Substitutions in a minibinder against ClpS

The surface this binder covers is made of helices and adjoining loops, where hydrophobic side chains lie among charged and polar ones. It belongs to ClpS, the ATP-dependent Clp protease adapter protein, from Alphaproteobacteria. All structures and outcomes here are computed predictions, untested by experiment.

Target sequence: MLDDERDLTTETKVRTERPKLYKVILLNDDFTPREFVTKVLQAVFRMGESEALGVMMTAHRRGACVVAVFTREVAEEKAKTATELGRQAGFPLTFTTEREE

Starting minibinder, 72 residues: SNNSSSLSSKERELLRILAAIKRVLVEDGNEEPAEVLIDYGEDLAKEYGASPEIRSQLKKFRRMLRELKAAQ

Computed backbone of the complex, before any changes:
Amino acid sequence: MLDDERDLTTETKVRTERPKLYKVILLNDDFTPREFVTKVLQAVFRMGESEALGVMMTAHRRGACVVAVFTREVAEEKAKTATELGRQAGFPLTFTTEREE
Amino acid sequence: SNNSSSLSSKERELLRILAAIKRVLVEDGNEEPAEVLIDYGEDLAKEYGASPEIRSQLKKFRRMLRELKAAQ
């Protein structure tokens, strides 16, 4: 059974015309001070103070919060930078990436 | 007495922050991450009443950061 006519080429075009975006996700932890989290959100993700507090509080309440969406390379770079800031300060602060699709 | 206990915990945190600033700013030369750590350290020191020595070290790092940014 050949499915060549079922838009394989069309699906390929659609994939190439839709750049893949990646979520940056803040994971809650019980050890990173709230003030440090908000400083990182403001500096790395250019959030205002109110937005950063909202993201931090959402992550605290629900275990995680989407911080922003970027292209893959930008999302991975920002998540790595933010996580490394925590590591350098001695906190288990973690930002991960996940394909939005 | 509770303040003494709480200050000891916050003092250890501040010392870790100072070490991180030294690594990021002085050893690595990474100005933007260093500014985050300095900003946090200054706020923490003000809120919990850091020793004059810790505050002096933060002031020196802030001055160093400003000089590096101005050299561009």

At the start, the binder's first helix lies along target Q88, A89 and F91, while its second covers target F36, K39, L85 and their neighbors. Each design is made from the current lead, initially this starting sequence, and compared with it.

1. What verdict would you give E13R? Neutral; predicted binding is about level, and the lead stays. Binder E13, in the first helix, rests against target F91, whereas arginine only grazes target P33 and F91. Neither charge seems to have an advantage beside these nonpolar rings.

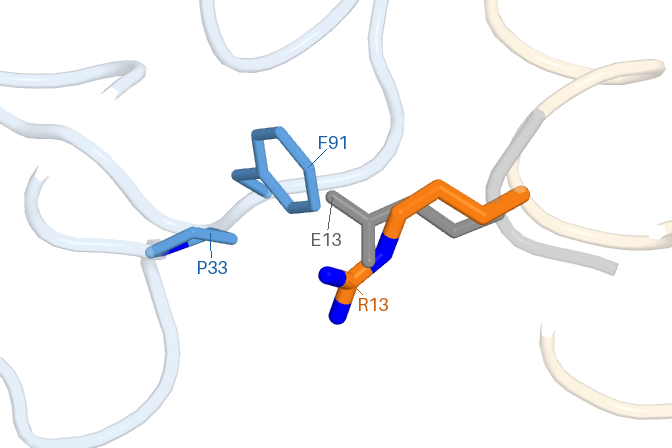
E13R beside target P33 and F91, with the old side chain gray, the new one orange and target residues blue. Throughout, dashed lines are the polar contacts of just the one model drawn; some don't hold up in repeat predictions, and the text doesn't count them.

2. Does binding get worse or better with I17T? Much worse, by prediction. Binder I17, in the first helix, contacts target A89, and with threonine no reliable bound arrangement emerges. A smaller, more polar side chain probably weakens the hydrophobic packing here.

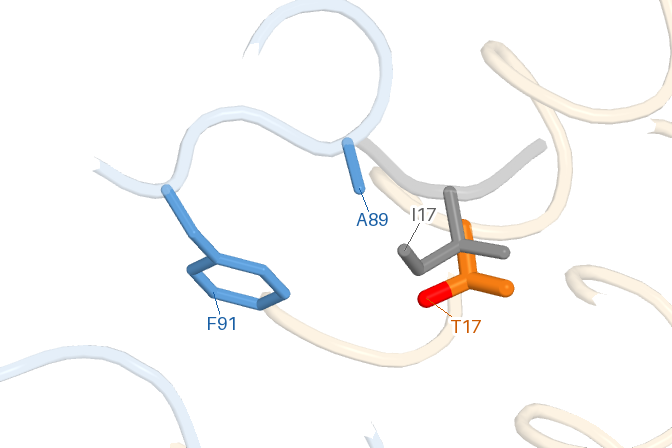
I17T with target A89 and F91.

3. Does the Y40D design bind less or more avidly than the current lead? Far less avidly, as modelled. Binder Y40, in the second helix, spans target P33, E35, F36, K39 and F91. With aspartate, the binder cannot be placed with confidence, plausibly because a broad ring gives way to a short acid near target E35.

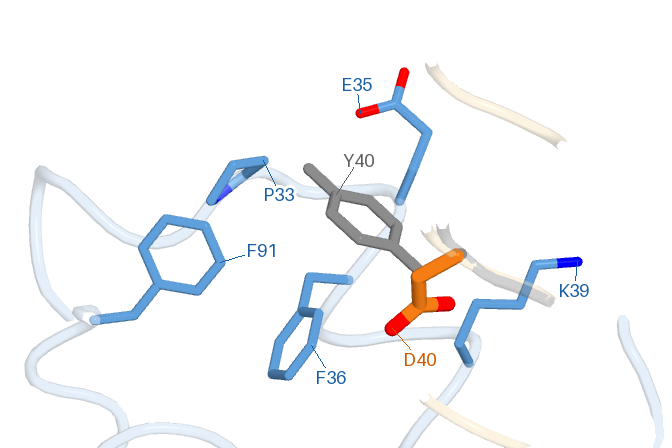
Y40D laid onto the earlier design's pose, with target P33, E35, F36, K39 and F91.

4. Is the E13L design predicted to be the better binder? Yes, by a wide margin, and it becomes the current lead. Leucine keeps the contact with target F91, and binder R16 gains a hydrogen bond to the backbone of target A89. An aliphatic side chain likely suits the phenyl ring better than glutamate or arginine does.

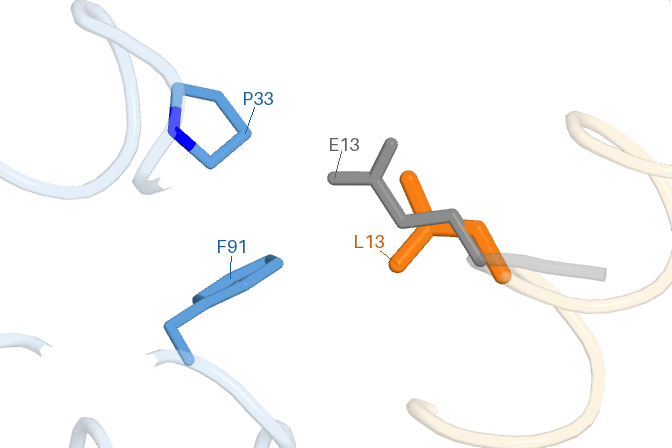
E13L with target P33 and F91.

5. What is the expected outcome of Y40E? Greatly diminished binding is predicted. The tyrosine's contacts around target F36 and F91 give way to an uncertain binding position. Glutamate reaches farther than aspartate, but extra length apparently cannot make an acid stand in for the ring.

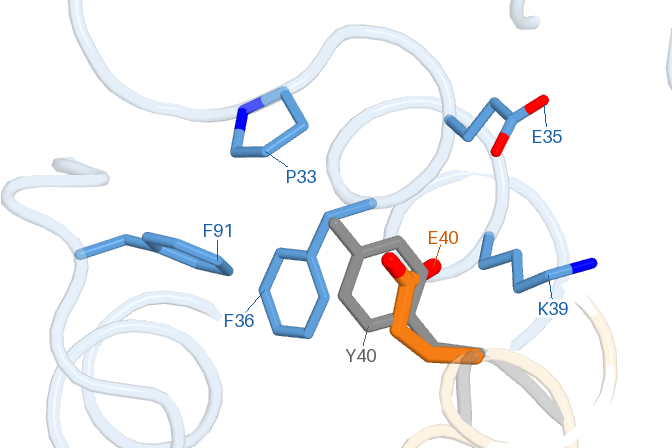
Y40E laid onto the earlier design's pose, with target P33, E35, F36, K39 and F91.

6. Does Y40F compromise binding? Yes, predicted binding falls. Phenylalanine retains the contacts with target P33, F36, K39 and F91 but loses the one with E35. The setback is smaller than with either acid, suggesting that the ring does much of the work and the hydroxyl adds to it.

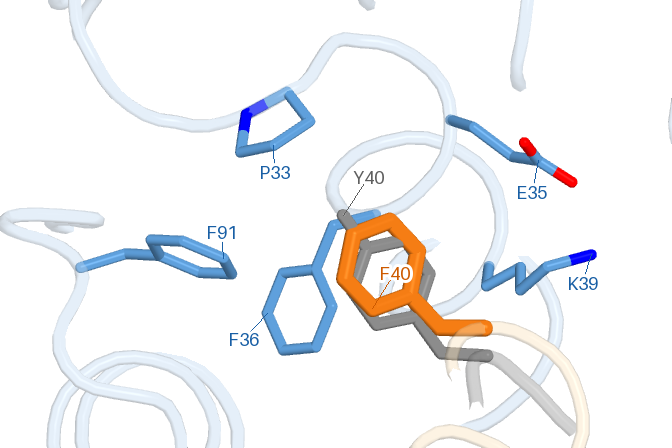
Y40F with target P33, E35, F36, K39 and F91.

7. How would you judge D39N? Unfavorable; computed binding goes down. At this second-helix position, both aspartate and asparagine lie against target K39, so the contacts alone do not explain the result. Losing a negative charge near the lysine may be the cost.

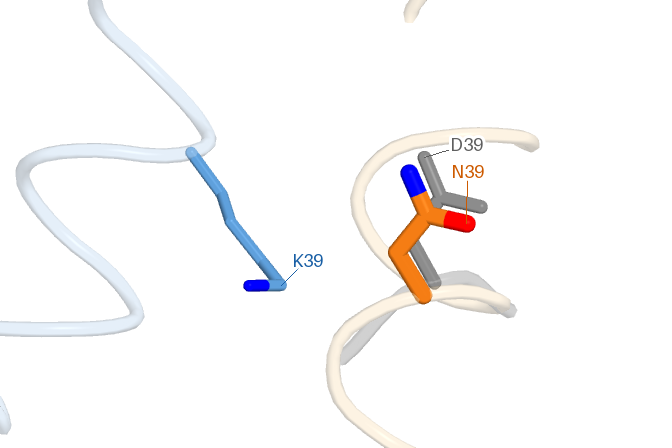
D39N with target K39.

8. Can you tell me whether I17V makes binding worse or better? Far worse, the prediction says. Isoleucine touches target A89, while the valine design has no dependable placement. Valine is still hydrophobic but one carbon smaller, so lost bulk could account for both this result and the threonine one.

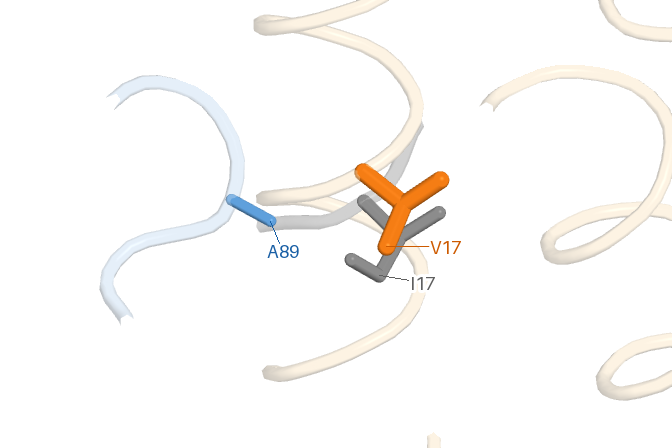
I17V with target A89.

9. Would the R23P design hold the target less or more tightly? Much less tightly, as computed. Binder R23, in the first helix, hydrogen-bonds to the backbone and side chain of target Q88, whereas proline keeps no stable target contact. It cannot donate those bonds and may also distort the helix.

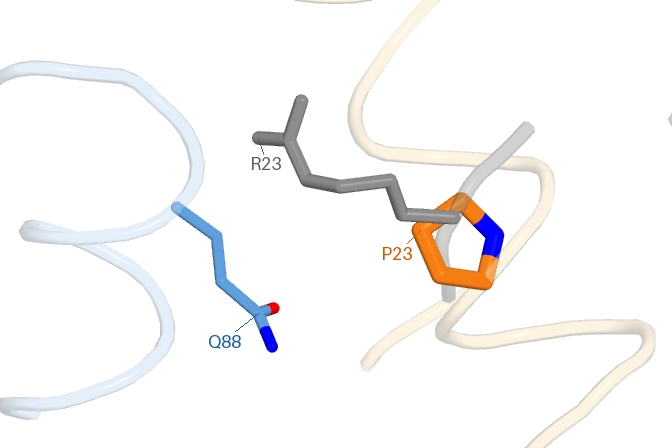
R23P with target Q88.

10. Is D39P predicted to improve on the current lead? No, it is predicted to be far worse. Binder position 39 now only brushes target K39, binder Y40 loses its packing against target F91, and binder D43 loses its packing against target K39. These wider losses suggest that proline disturbs the second helix.

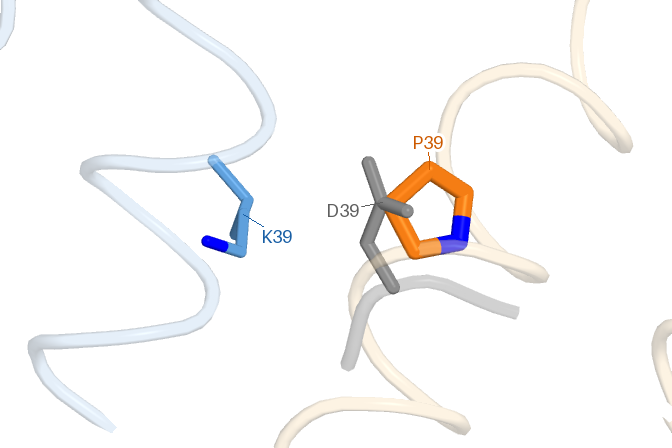
D39P with target K39.

11. What should we expect from V36L? Sharply reduced binding is the prediction. Binder V36, in the second helix, sits against target K39 and L85, and leucine leaves the bound arrangement unresolved. The space may be too tight for a longer, differently branched side chain.

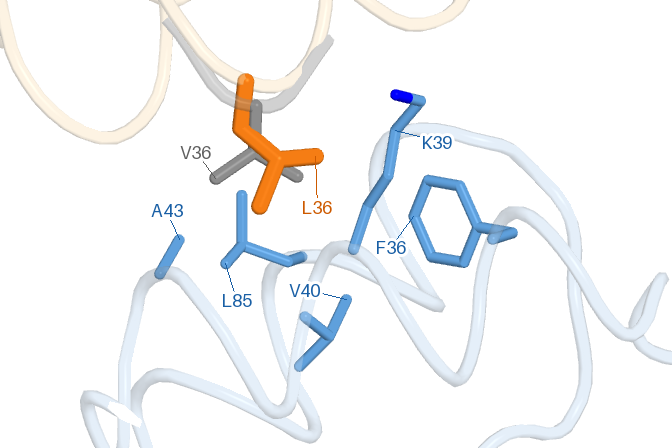
V36L with target F36, K39, V40, A43 and L85.

12. Can you tell me if R16E compromises binding? Yes, severely, in the modelled complex. Binder R16, in the first helix, hydrogen-bonds to the backbone of target A89 and lies against target G90. The glutamate design finds no convincing position, perhaps because a carboxylate cannot donate a hydrogen bond to a backbone carbonyl.

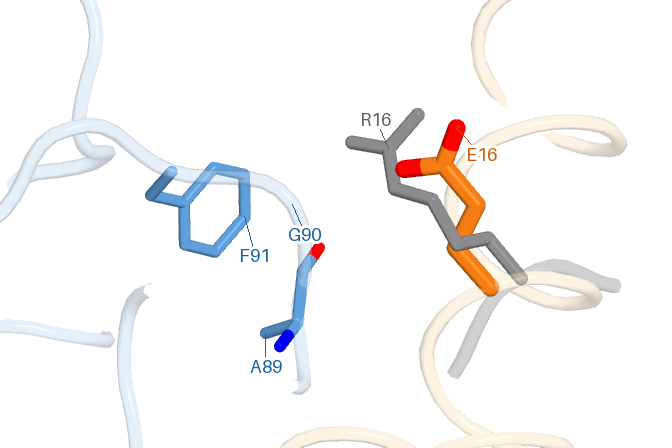
R16E with target A89, G90 and F91.

13. What is the verdict on V36A? Very unfavorable; predicted binding drops steeply. Alanine touches target V40 in place of K39 and L85. Binder R23 also loses its hydrogen bond to the side chain of target Q88, and binder D43 its packing against target K39. Together with the leucine result, this suggests a site closely matched to valine.

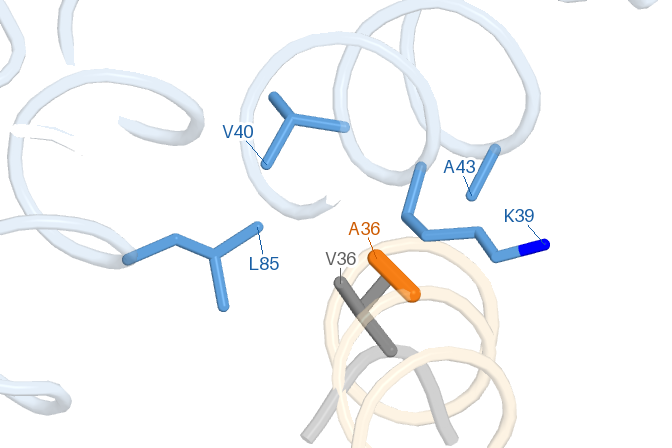
V36A with target K39, V40, A43 and L85.

14. Is binding worse or better with V24T? Worse, according to the prediction. Binder V24, in the first helix, rests against target Q88, which threonine scarcely reaches. The two are similar in shape, so trading a methyl for a hydroxyl probably loosens a nonpolar contact.

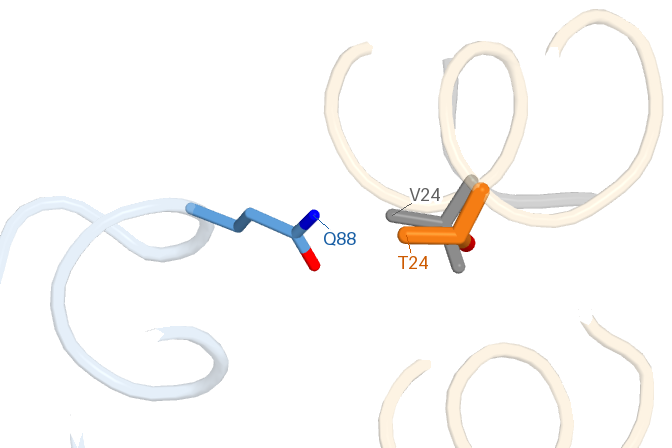
V24T with target Q88.

15. May I ask whether the E32F design binds less or more avidly? Far more avidly, by prediction, and it becomes the current lead, retaining E13L. Binder E32, in the second helix, only skims target A43, while phenylalanine settles against target A43, V44 and T81. Covering this largely nonpolar patch apparently outweighs what is lost: binder R23's bond to the side chain of target Q88, binder P33's packing against target L85, and binder V36's against target K39.

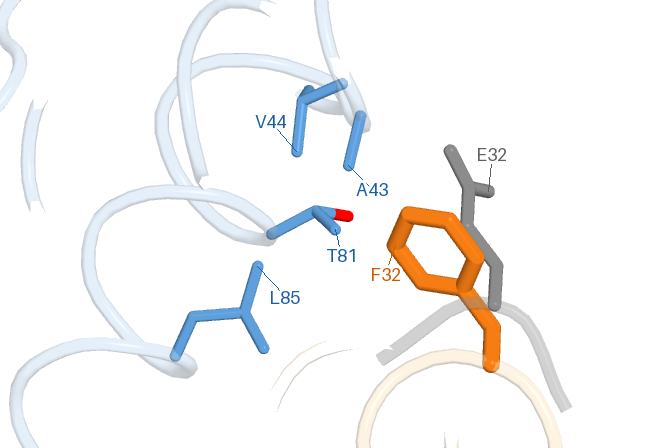
E32F with target A43, V44, T81 and L85.

16. Is the Y48F design predicted to be the stronger binder? No, it is predicted to be comparable, and the substitution is not kept. Neither residue at this second-helix position makes lasting contact with the target, which probably explains why the hydroxyl matters little.

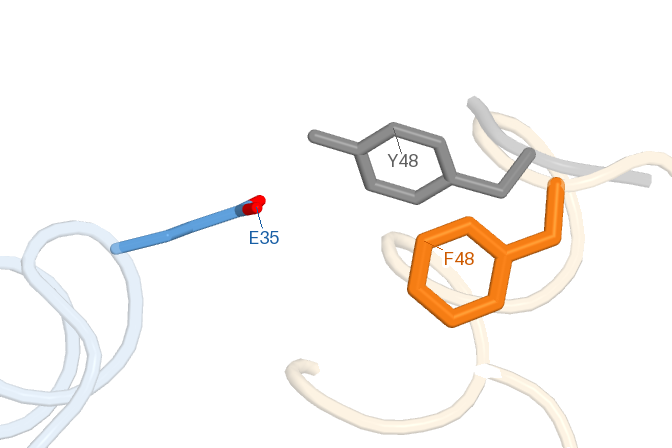
Y48F with target E35.

17. What outcome is expected for P33R? Much weaker predicted binding. Binder P33 lightly touches target L85 and Q88. Arginine lies against target T81, E84 and L85, and binder L37 gains contact with target L85, so the contacts do not explain the loss. Proline may help shape the beginning of the second helix.

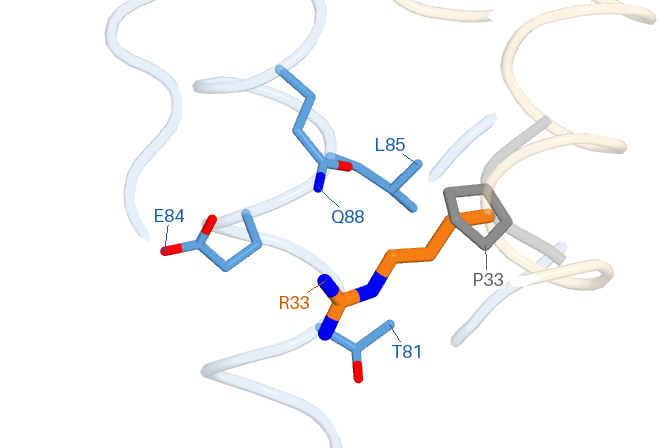
Binder P33R with target T81, E84, L85 and Q88.

18. Does L13Y compromise binding? Yes, computed binding falls a long way. Leucine rests on target F91, but tyrosine holds no consistent target contact. Binder P33 gains packing against target L85, and binder D43 comes near the like charge of target E35. The larger ring may fit poorly and shift the binder.

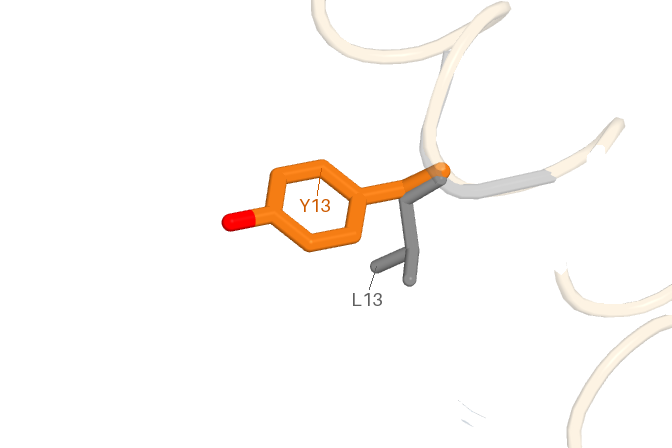
L13Y with the old binder laid onto the new pose and no target residue close enough to draw.

19. What verdict would you give I17V now that the lead carries E32F? Unfavorable; predicted binding goes down. In this lead, binder I17 contacts target F91, while valine makes no persistent target contact. The penalty is milder than before, possibly because binder F32 helps hold the complex together.

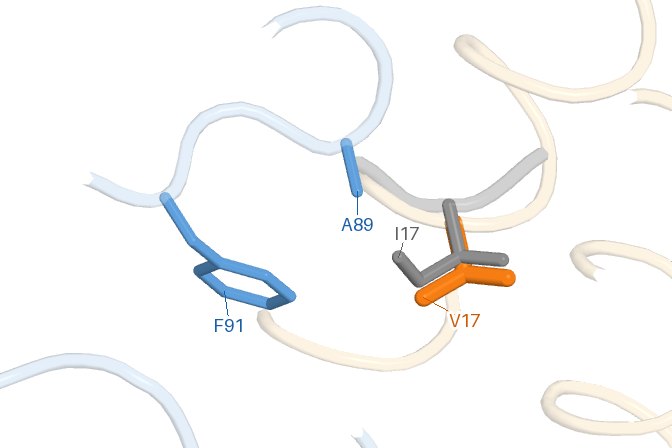
I17V with target A89 and F91.

The best design overall is E13L/E32F, predicted to bind far better than the starting sequence, with a confidently modelled interface.

Its sequence: SNNSSSLSSKERLLLRILAAIKRVLVEDGNEFPAEVLIDYGEDLAKEYGASPEIRSQLKKFRRMLRELKAAQ

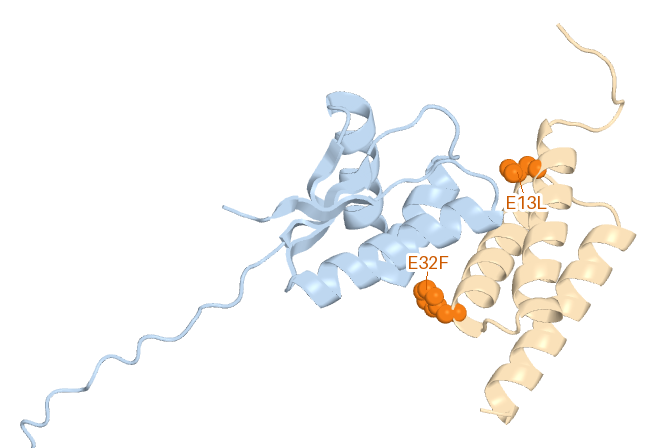
The whole final complex, with the target pale blue, the binder pale orange and the E13L/E32F side chains as orange spheres.

What does this target want from a binder? The predictions favor hydrophobic side chains that fit their sites: leucine at binder position 13 and isoleucine at 17 against target F91, phenylalanine at 32 over target A43, V44 and T81, valine at 24 against target Q88, and valine at 36 against target L85. Binder position 40 does best with tyrosine, beside target E35 and F36. Among polar residues, they favor arginines at binder positions 16 and 23, which can donate hydrogen bonds to the target backbone, although only the R23 bond is seen in the best design. They also favor binder D39 next to target K39, which forms a salt bridge with binder D43.

The predictions argue against acids at binder positions 16 and 40, smaller residues at 17, threonine at 24, a size change at 36, and charge or tyrosine at 13. They also disfavor new prolines at the helical positions 23 and 39, while preferring the binder's existing P33 to arginine.